Engineer: The target is a cupin 2 conserved barrel domain-containing protein from Candidatus Kaiserbacteria, possibly just one domain of it. The site spans several strands and their neighbouring loops.

Target sequence: MEKHVIVRKGEISEMLASPSNPGKKMFPPFGGFEGQKSAFRLLEDTTVSNSPEIHETEGDLWLCLQGEVQFTCGGTLTEPQEVAPNEISGRAIEGSETMTLHEGDWLWIPPGVAHMHAAEKTTRLIIIKIPGLTKS

Starting binder, an 82-residue minibinder: SFVEEVVSLDTNEEKSEALLFGIEYAQTSEEFKEILRALDASGLPVRDQIVVTRGLIKNLKDSNLDPALIRILEAKAARLSQ

Here is the predicted structure of the unmutated complex.
Amino acid sequence: MEKHVIVRKGEISEMLASPSNPGKKMFPPFGGFEGQKSAFRLLEDTTVSNSPEIHETEGDLWLCLQGEVQFTCGGTLTEPQEVAPNEISGRAIEGSETMTLHEGDWLWIPPGVAHMHAAEKTTRLIIIKIPGLTKS
Amino acid sequence: SFVEEVVSLDTNEEKSEALLFGIEYAQTSEEFKEILRALDASGLPVRDQIVVTRGLIKNLKDSNLDPALIRILEAKAARLSQ
């Protein structure tokens, strides 16, 4: 049975102060999420670019906690392939908008919107996965 | 082991979810290889195996890991897609 969890500022602060290595790392939220799936996730990207993707049934609420990150959003995903149920990945995005998130910036990406992101240095991000409220 | 955990699950949906969860949080080539072993032992239908294999390829590329494993997985996806 899933239960409520608190993530304390101190746990996040310790992660933000830790050294990083090149690559992409996705973490469960800190503290009491052990053994539970969570919509609340922490991503550390160091000198990487993530593949373009579409989440068909959930939106992404992003927060840049540290560093900066370039997002490309909107447009059309090329060479789309299903890589998980309701998850599409592609080669590139055409006809999109590019923006940079700095520390403290939030970005909402609705279900069905193509997106990707890239980091030149280290960025640390919170991702909150929000399921669609209406299903047909 | 992760392989034993996946094999012990009751449904194809549960097996696929466990594999995809592992893929999302894997951080090393050895972790990705362990997930591949679990996929191969899972008995999942071919369509589900194709999807999980694509997920492995995507996340290895995104993590900038193990080009040799990526080539193996691309060949696997091609064979499964016959």
């Amino acid at each position: 049975m899933e239960k409520h969890v608190i993530v304390r500022k101190g746990e996040i602060s310790e992660m933000l102060a830790s050294p990083s290595n090149p690559g992409k790392k996705m973490f469960p939220p800190f503290g009491g999420f052990e053994g539970q799936k969570s919509a609340f996730r922490l991503l550390e990207d160091t000198t990487v670019s993530n593949s373009p993707e579409i989440h068909e049934t959930e939106g992404d609420l992003w927060l840049c906690l540290q560093g900066e990150v370039q997002f490309t959003c909107g447009g059309t995903l090329t060479e789309p392939q299903e890589v998980a149920p309701n998850e599409i990945s592609g080669r590139a995005i055409e006809g999109s908008e590019t923006m940079t998130l700095h520390e403290g910036d939030w970005l909402w990406i609705p279900p069905g919107v193509a997106h990707m992101h890239a980091a030149e240095k280290t960025t640390r991000l919170i991702i909150i996965k929000i399921p669609g409220l209406t299903k047909s | 082991s992760f392989v034993e955990e996946v094999v012990s699950l009751d449904t194809n949906e549960e097996k696929s979810e466990a594999l995809l969860f592992g893929i999302e949080y894997a951080q090393t080539s050895e972790e990705f290889k362990e997930i591949l072993r679990a996929l191969d032992a899972s008995g999942l239908p071919v369509r589900d195996q194709i999807v999980v294999t694509r997920g492995l390829i995507k996340n290895l590329k995104d993590s900038n890991l193990d080009p040799a494993l990526i080539r193996i997985l691309e060949a696997k996806a091609a064979r499964l897609s016959q």

Analyst: The binder meets that site mainly through its second and fourth helices. All structures and outcomes here are model predictions, with no experimental test behind them. Each mutant is compared with the parent sequence, meaning the best design up to that point.

Engineer: Do Glu5Phe, Ser16Ala, Leu20Tyr and Leu56Ala together weaken binding?

Analyst: No, they are predicted to strengthen it, and this mutant becomes the parent. In the second helix, Leu20 rests against target Ala84, while the larger tyrosine also reaches Pro85, a suitable partner for an aromatic ring. Binder Asn64 gains a hydrogen bond to the backbone of target Thr47. The other mutated positions make no lasting target contact, though no single mutation can be credited.

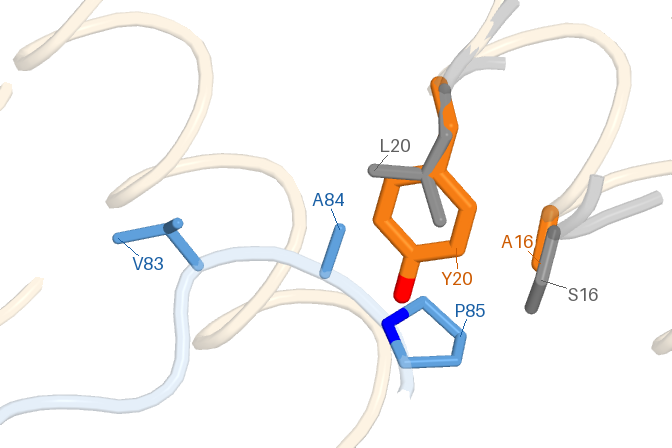
Leu20Tyr and Ser16Ala with target Val83, Ala84 and Pro85, showing old side chains in gray, new ones in orange and target residues in blue. Only one of the repeated predictions is pictured each time, with dashes for its possible hydrogen bonds; only those that persist from model to model count as bonds in the text.

Engineer: Is the mutant with Phe5Arg, Tyr20Asn, Glu24Ile and Gln27His better, worse or the same?

Analyst: Better, by prediction, so all four carry forward. Binder position 24 trades a salt bridge with target Arg41 for nonpolar packing against Met26 and Arg41. In the following loop, His27 keeps glutamine's contact with target Lys25 and adds a hydrogen bond to the Met26 backbone. These gains may outweigh Asn20 merely grazing the target and Asn64 losing its hydrogen bond. Position 5 stays out of contact.

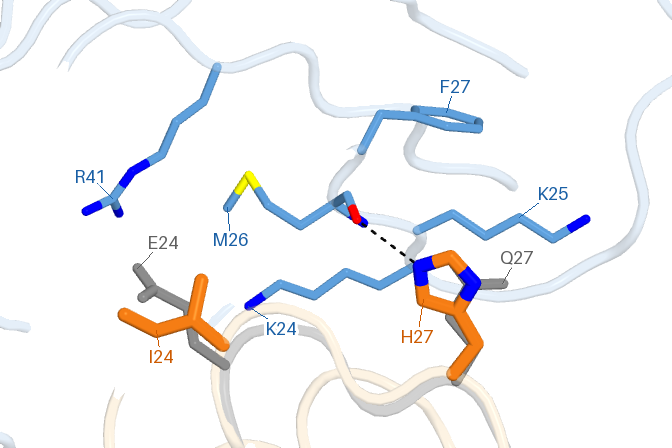
Gln27His and Glu24Ile with target Lys25, Met26 and Arg41.

Engineer: Briefly: Ile24Thr, Tyr25Val, Lys58Asn and Asp62Gln, and binding?

Analyst: They greatly impair predicted binding, and the binder adopts a different pose. In the parent, Tyr25 lies against target Met26, Phe27 and Pro28, Lys58 pairs with Glu53, and Asp62 hydrogen-bonds to Ser51. Now Thr24 makes a backbone hydrogen bond to target Lys37, Val25 meets Glu87, Asn58 has no steady partner, and Gln62 only brushes Gly35 and Gln36. Disturbing both helices at once probably leaves too little to hold the original placement.

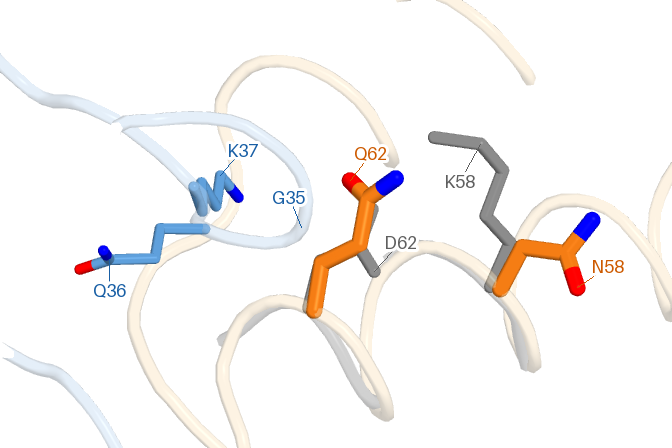
Asp62Gln and Lys58Asn near target Gly35, Gln36 and Lys37, with the old binder laid onto the new pose.

Engineer: What's the likely effect of Ala56Met with Ile72Glu?

Analyst: Likely a gain in binding, making this the new parent. Neither position, in the fourth and fifth helices respectively, steadily touches the target before or after, and binder His27 loses its hydrogen bond. The contacts don't explain the gain, though an effect on the binder's own fold is possible.

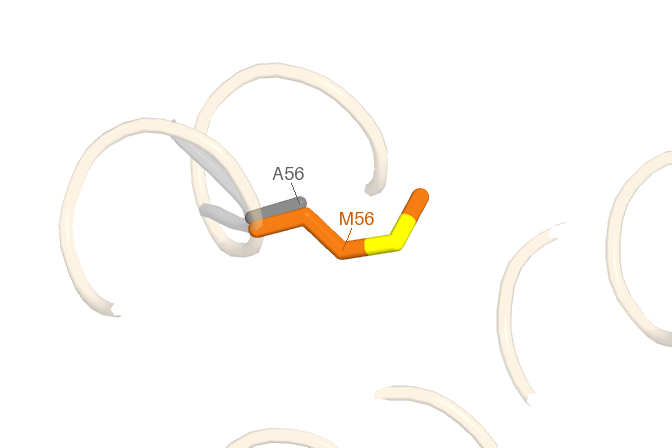
Ala56Met, with no target residue close enough to be drawn.

Engineer: Should Asn20Tyr, Arg47Gln, Asn59Gln and Asp62Glu be considered a gain-of-binding combination?

Analyst: No, it is predicted to lose binding heavily. Tyr20 packs against target Ala84 and Glu87, position 47 stays out of contact, and position 59 still skims target Lys24. Glu62 keeps aspartate's hydrogen bonding to Ser51 and adds a salt bridge and backbone hydrogen bond with Lys24. Binder His27 regains its hydrogen bond, while Ile24 leaves target Met26. The contacts give no clear cause, and show that added interactions need not mean a better design.

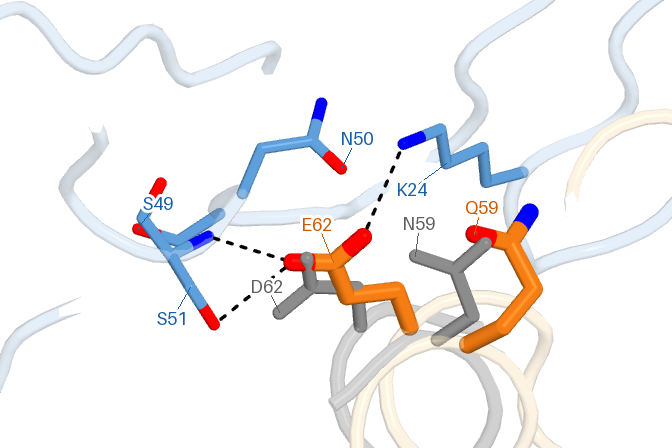
Asp62Glu and Asn59Gln with target Lys24, Asn50 and Ser51.

Engineer: Is it true that Asn12Ala, Tyr25Trp, Met56Ile and Ser63Asn would leave binding unaffected?

Analyst: No, predicted binding drops sharply. Trp25 keeps target Pro28 and reaches Arg41, but gives up Met26 and Phe27. Binder Ile24 also loses Met26, Arg54 its hydrogen bond to the Glu82 backbone, and Asp62 its packing against Ser51. Asn63 sits closer to target Lys24 than serine does, and positions 12 and 56 remain out of contact. The bulkier ring may fit tyrosine's patch poorly, but it isn't tested alone.

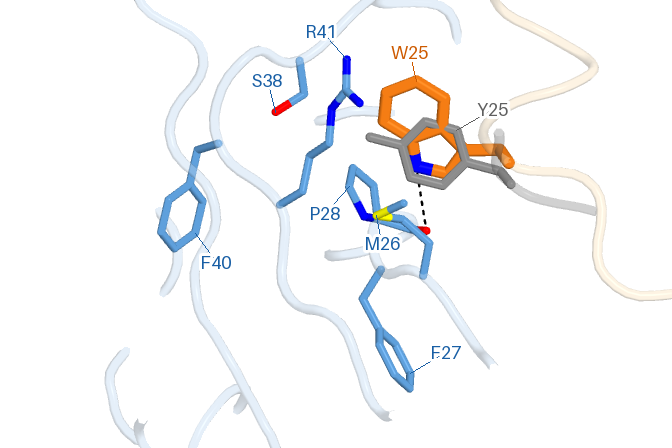
Tyr25Trp with target Met26, Phe27, Pro28 and Arg41.

Engineer: Do Asn20His and Asn59Tyr weaken binding?

Analyst: No, modelled binding looks about the same, so the parent stays. Where the asparagines make only glancing contact, His20 packs against target Ala84 and Tyr59 against Lys24. Binder His27 gains contacts with Met26 and Phe27, Ile24 loses Arg41, and Lys58 swaps packing for a hydrogen bond at Ser51. These changes may offset one another, and both mutated positions seem able to take a ring.

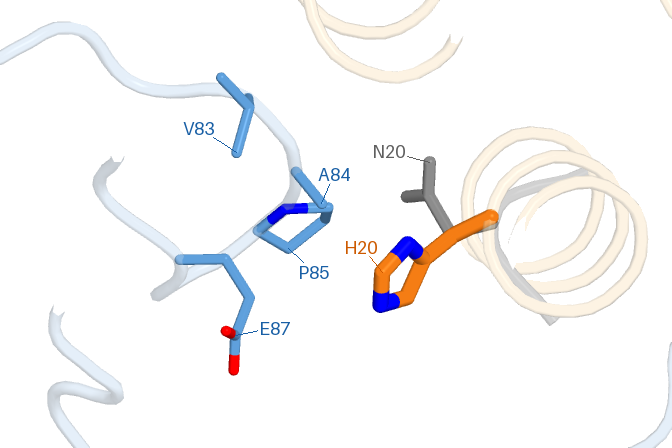
Asn20His with target Val83, Ala84, Pro85 and Glu87.

Engineer: Is the mutant with Glu17Ser, Asn20His, Lys58Pro and Asp62Glu better, worse or the same?

Analyst: Far worse in the prediction, with no reliable placement on the target, so new contacts can't be read. It removes the side chains behind two salt bridges, binder Glu17 to target Lys37 and binder Lys58 to target Glu53, and lengthens the acid facing Ser51. Proline, lacking a backbone amide hydrogen, may also distort the fourth helix. His20, tolerated in the previous mutant, is a less likely cause.

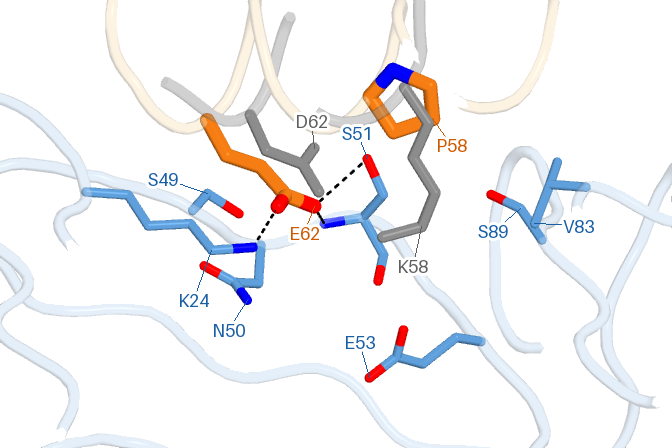
Asp62Glu and Lys58Pro with target Lys24, Ser51, Glu53 and Ser89.

Engineer: Briefly: Val51Leu with Arg54Ile, and binding?

Analyst: They severely impair computed binding. In the fourth helix, Val51 lies against target Glu82, Val83 and Ala84, whereas leucine touches only Glu82. Ile54 keeps arginine's packing against Gln81 and Val83, but its side chain cannot hydrogen-bond to the Glu82 backbone. New contacts from binder His27 and Lys58 don't compensate. This target strand seems to suit a compact hydrophobic residue beside a long hydrogen-bond donor, though the two mutations aren't separated.

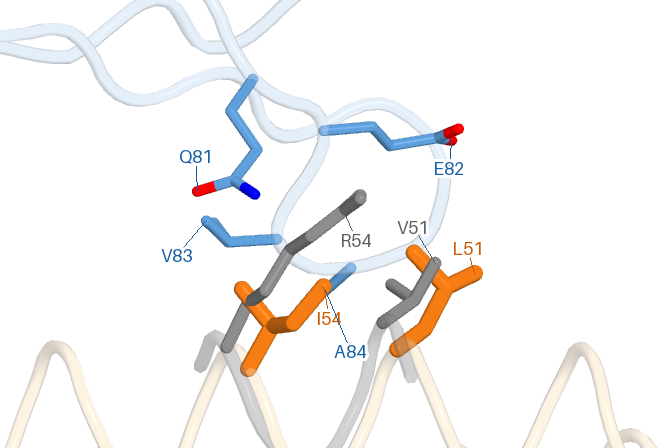
Arg54Ile and Val51Leu with target Gln81, Glu82, Val83 and Ala84.

Engineer: What's the likely effect of Asp62Thr?

Analyst: Likely a large loss in binding, and the model finds no dependable pose. This single mutation isolates binder Asp62, which nestles against target Asn50 and Ser51 and hydrogen-bonds to both the backbone and side chain of Ser51. Threonine is uncharged and branches close to the helix, so it probably cannot reproduce that arrangement.

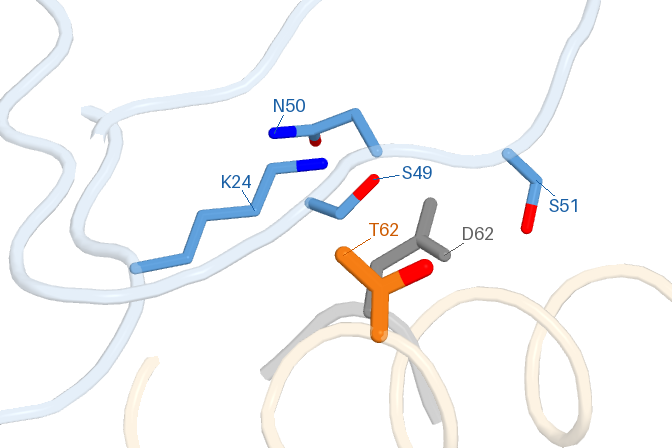
Asp62Thr laid onto the parent's pose, with target Lys24, Asn50 and Ser51.

Engineer: Should Asp62Ser be considered a gain-of-binding mutant?

Analyst: No, it loses much of its predicted binding, and the pose shifts. Ser62 gives up target Asn50 and Ser51, instead touching Lys24 and forming a backbone hydrogen bond with it. Binder His27 slips off Lys25, and Lys58 off Ser51. Since unbranched serine fares badly too, the likelier problem for both hydroxyl residues is the missing carboxylate.

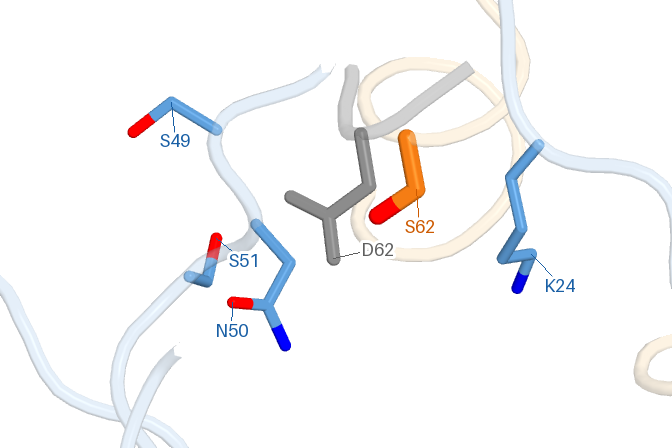
Asp62Ser with target Lys24, Asn50 and Ser51.

Engineer: Is it true that Phe21Glu would leave binding unaffected?

Analyst: No, binding is predicted to rise, and this mutant becomes the parent. Phe21, in the second helix, leans on target Lys37, while glutamate makes no steady contact. An acid near that lysine might offer longer-range attraction, but the contacts themselves don't account for the gain.

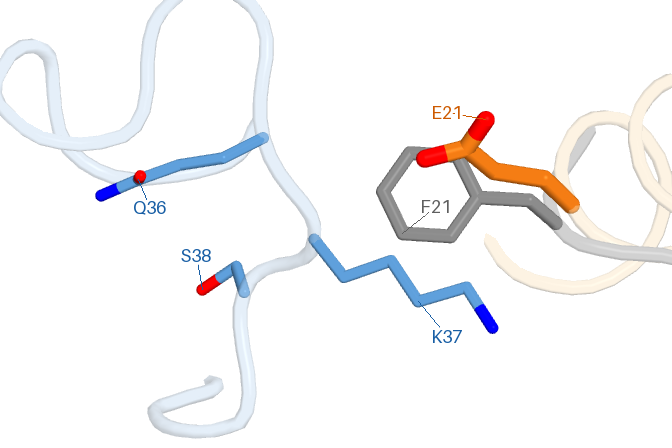
Phe21Glu with target Gln36, Lys37 and Ser38.

Engineer: Do Glu17Met, Arg54Met, Lys58Glu and Asp62Glu weaken binding?

Analyst: Yes, drastically in the prediction, which yields no trustworthy pose. The methionines can replace neither Glu17's salt bridge to target Lys37 nor Arg54's hydrogen bond to Glu82. Glu58 would put a negative charge by target Glu53, and position 62 loses its aspartate. Any of these could contribute.

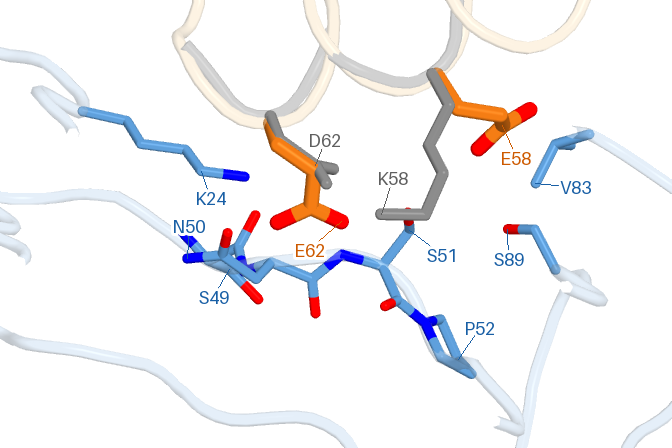
Asp62Glu and Lys58Glu laid onto the parent's pose, with target Lys24, Asn50, Ser51 and Ser89.

Engineer: Is the mutant with Glu17Met, Asn20Ser, Ile24Ala and Asn64Tyr better, worse or the same?

Analyst: Much worse, as modelled. Met17 touches target Pro85 instead of pairing with Lys37, Ala24 hardly reaches Met26 and Arg41, and position 20 stays marginal. Binder Asp62 gains a backbone bond to Lys24 but loses its packing against Ser51. Tyr64, in a loop, adds packing against target Pro22 and Gly23 and a hydrogen bond to the Thr47 backbone, apparently too little to offset the losses.

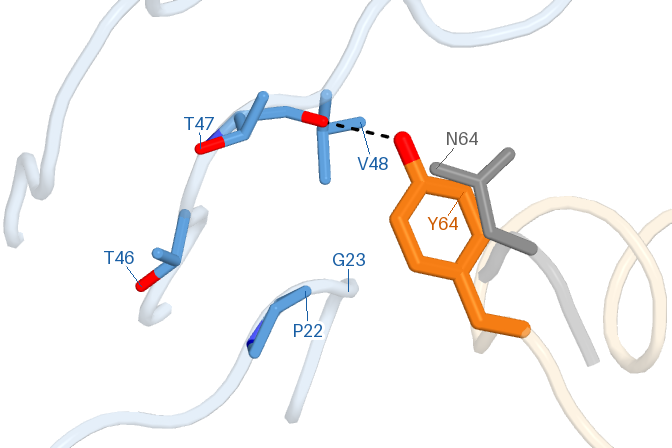
Asn64Tyr with target Pro22, Gly23 and Thr47.

Engineer: Briefly: Glu17Ile, Asn59Ser, Asp62Asn and Ser63Lys, and binding?

Analyst: They badly impair predicted binding, leaving the binder's placement uncertain. Ile17 cannot form the salt bridge to target Lys37, and Asn62 keeps aspartate's size without its charge. Positions 59 and 63 only skim target Lys24 in the parent, but Lys63 could repel it. These effects can't be told apart.

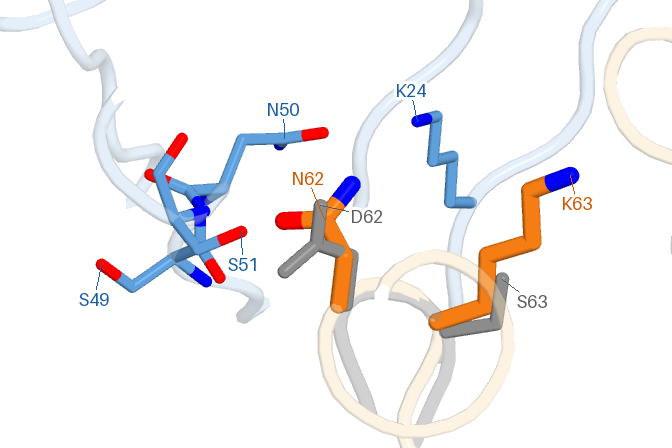
Asp62Asn and Ser63Lys laid onto the parent's pose, with target Lys24, Asn50 and Ser51.

Engineer: What's the likely effect of Ser63Ala?

Analyst: Likely no real change, so the parent stays. Both residues just brush target Gly23 and Lys24, suggesting the hydroxyl contributes little. Neighbouring binder Asp62 picks up a salt bridge to Lys24 with no evident benefit.

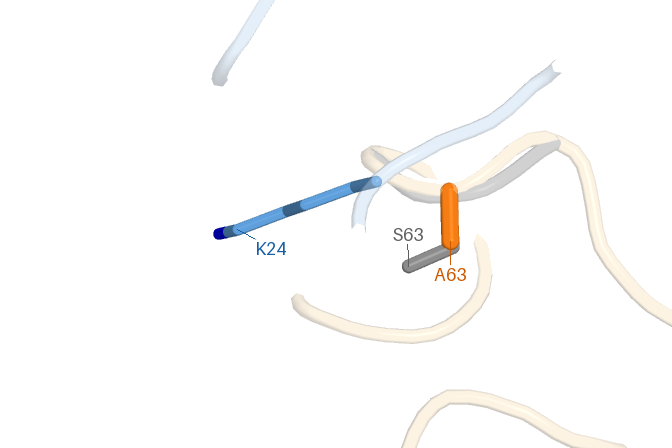
Ser63Ala with target Lys24.

Engineer: Should Asn20Asp, Ile24Ser, Tyr25Ile and Asn59Asp be considered a gain-of-binding combination?

Analyst: No, predicted binding falls steeply. Tyr25 covers target Met26 through Pro29, whereas isoleucine reaches only Pro28. Ser24 scarcely meets Met26 and Arg41, and binder Arg54 loses its hydrogen bond to Glu82. Asp20 gains packing against target Ala84, Asp59 a salt bridge with Lys24, and His27 a bond to Met26, but these seem a poor exchange for the lost nonpolar packing.

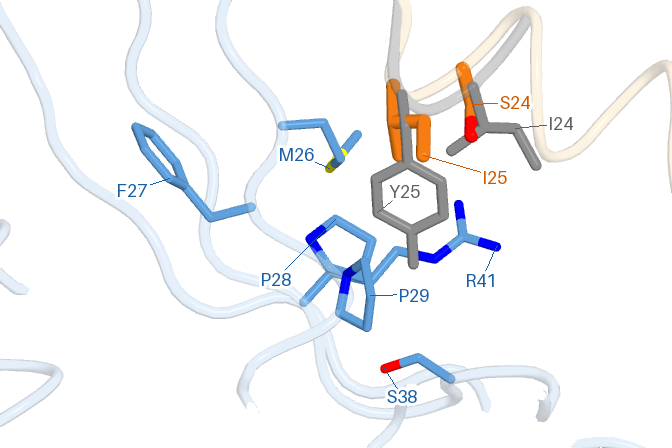
Tyr25Ile and Ile24Ser with target Met26, Phe27, Pro28, Pro29 and Arg41.

Engineer: Which design comes out best overall?

Analyst: The parent established by Phe21Glu. It is predicted to bind far better than the starting design, with a confidently modelled interface. Relative to the start, it carries Glu5Arg, Ser16Ala, Leu20Asn, Phe21Glu, Glu24Ile, Gln27His, Leu56Met and Ile72Glu.

Final sequence: SFVERVVSLDTNEEKAEALNEGIIYAHTSEEFKEILRALDASGLPVRDQIVVTRGMIKNLKDSNLDPALIRELEAKAARLSQ

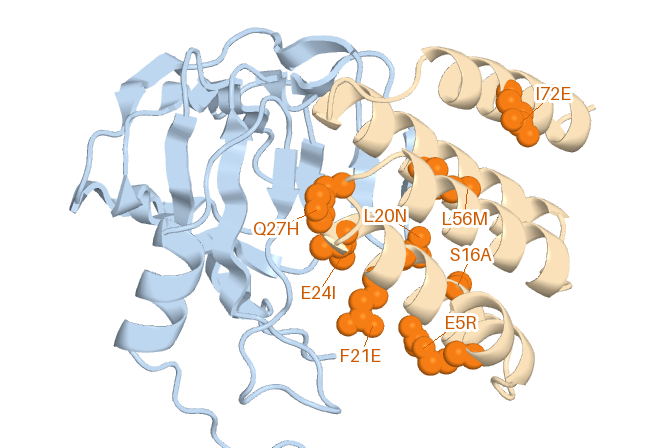
The final complex, with the target pale blue, the binder pale orange and side chains that differ from the start as orange spheres.

Engineer: What does this target want from a binder?

Analyst: The predictions most clearly favor aspartate at binder position 62, hydrogen-bonded to target Ser51. Along the same helix they favor compact Val51 against target Glu82 through Ala84, Arg54 donating to the Glu82 backbone, and positive Lys58 opposite Glu53. On the other side they favor acidic Glu17 by target Lys37, nonpolar Ile24 against Met26 and Arg41, Tyr25 across Met26 through Pro29, and His27 against Lys25. Apart from Asp62, those preferences rest on combined mutations and are less certain.

Binder positions 20, 59 and 63 allow some variation, and glutamate beats phenylalanine at 21. The predictions argue against replacing Asp62 or Tyr25, shrinking Ile24, removing the charges at 17, 54 and 58, or trading those contacts for extra ones around target Lys24.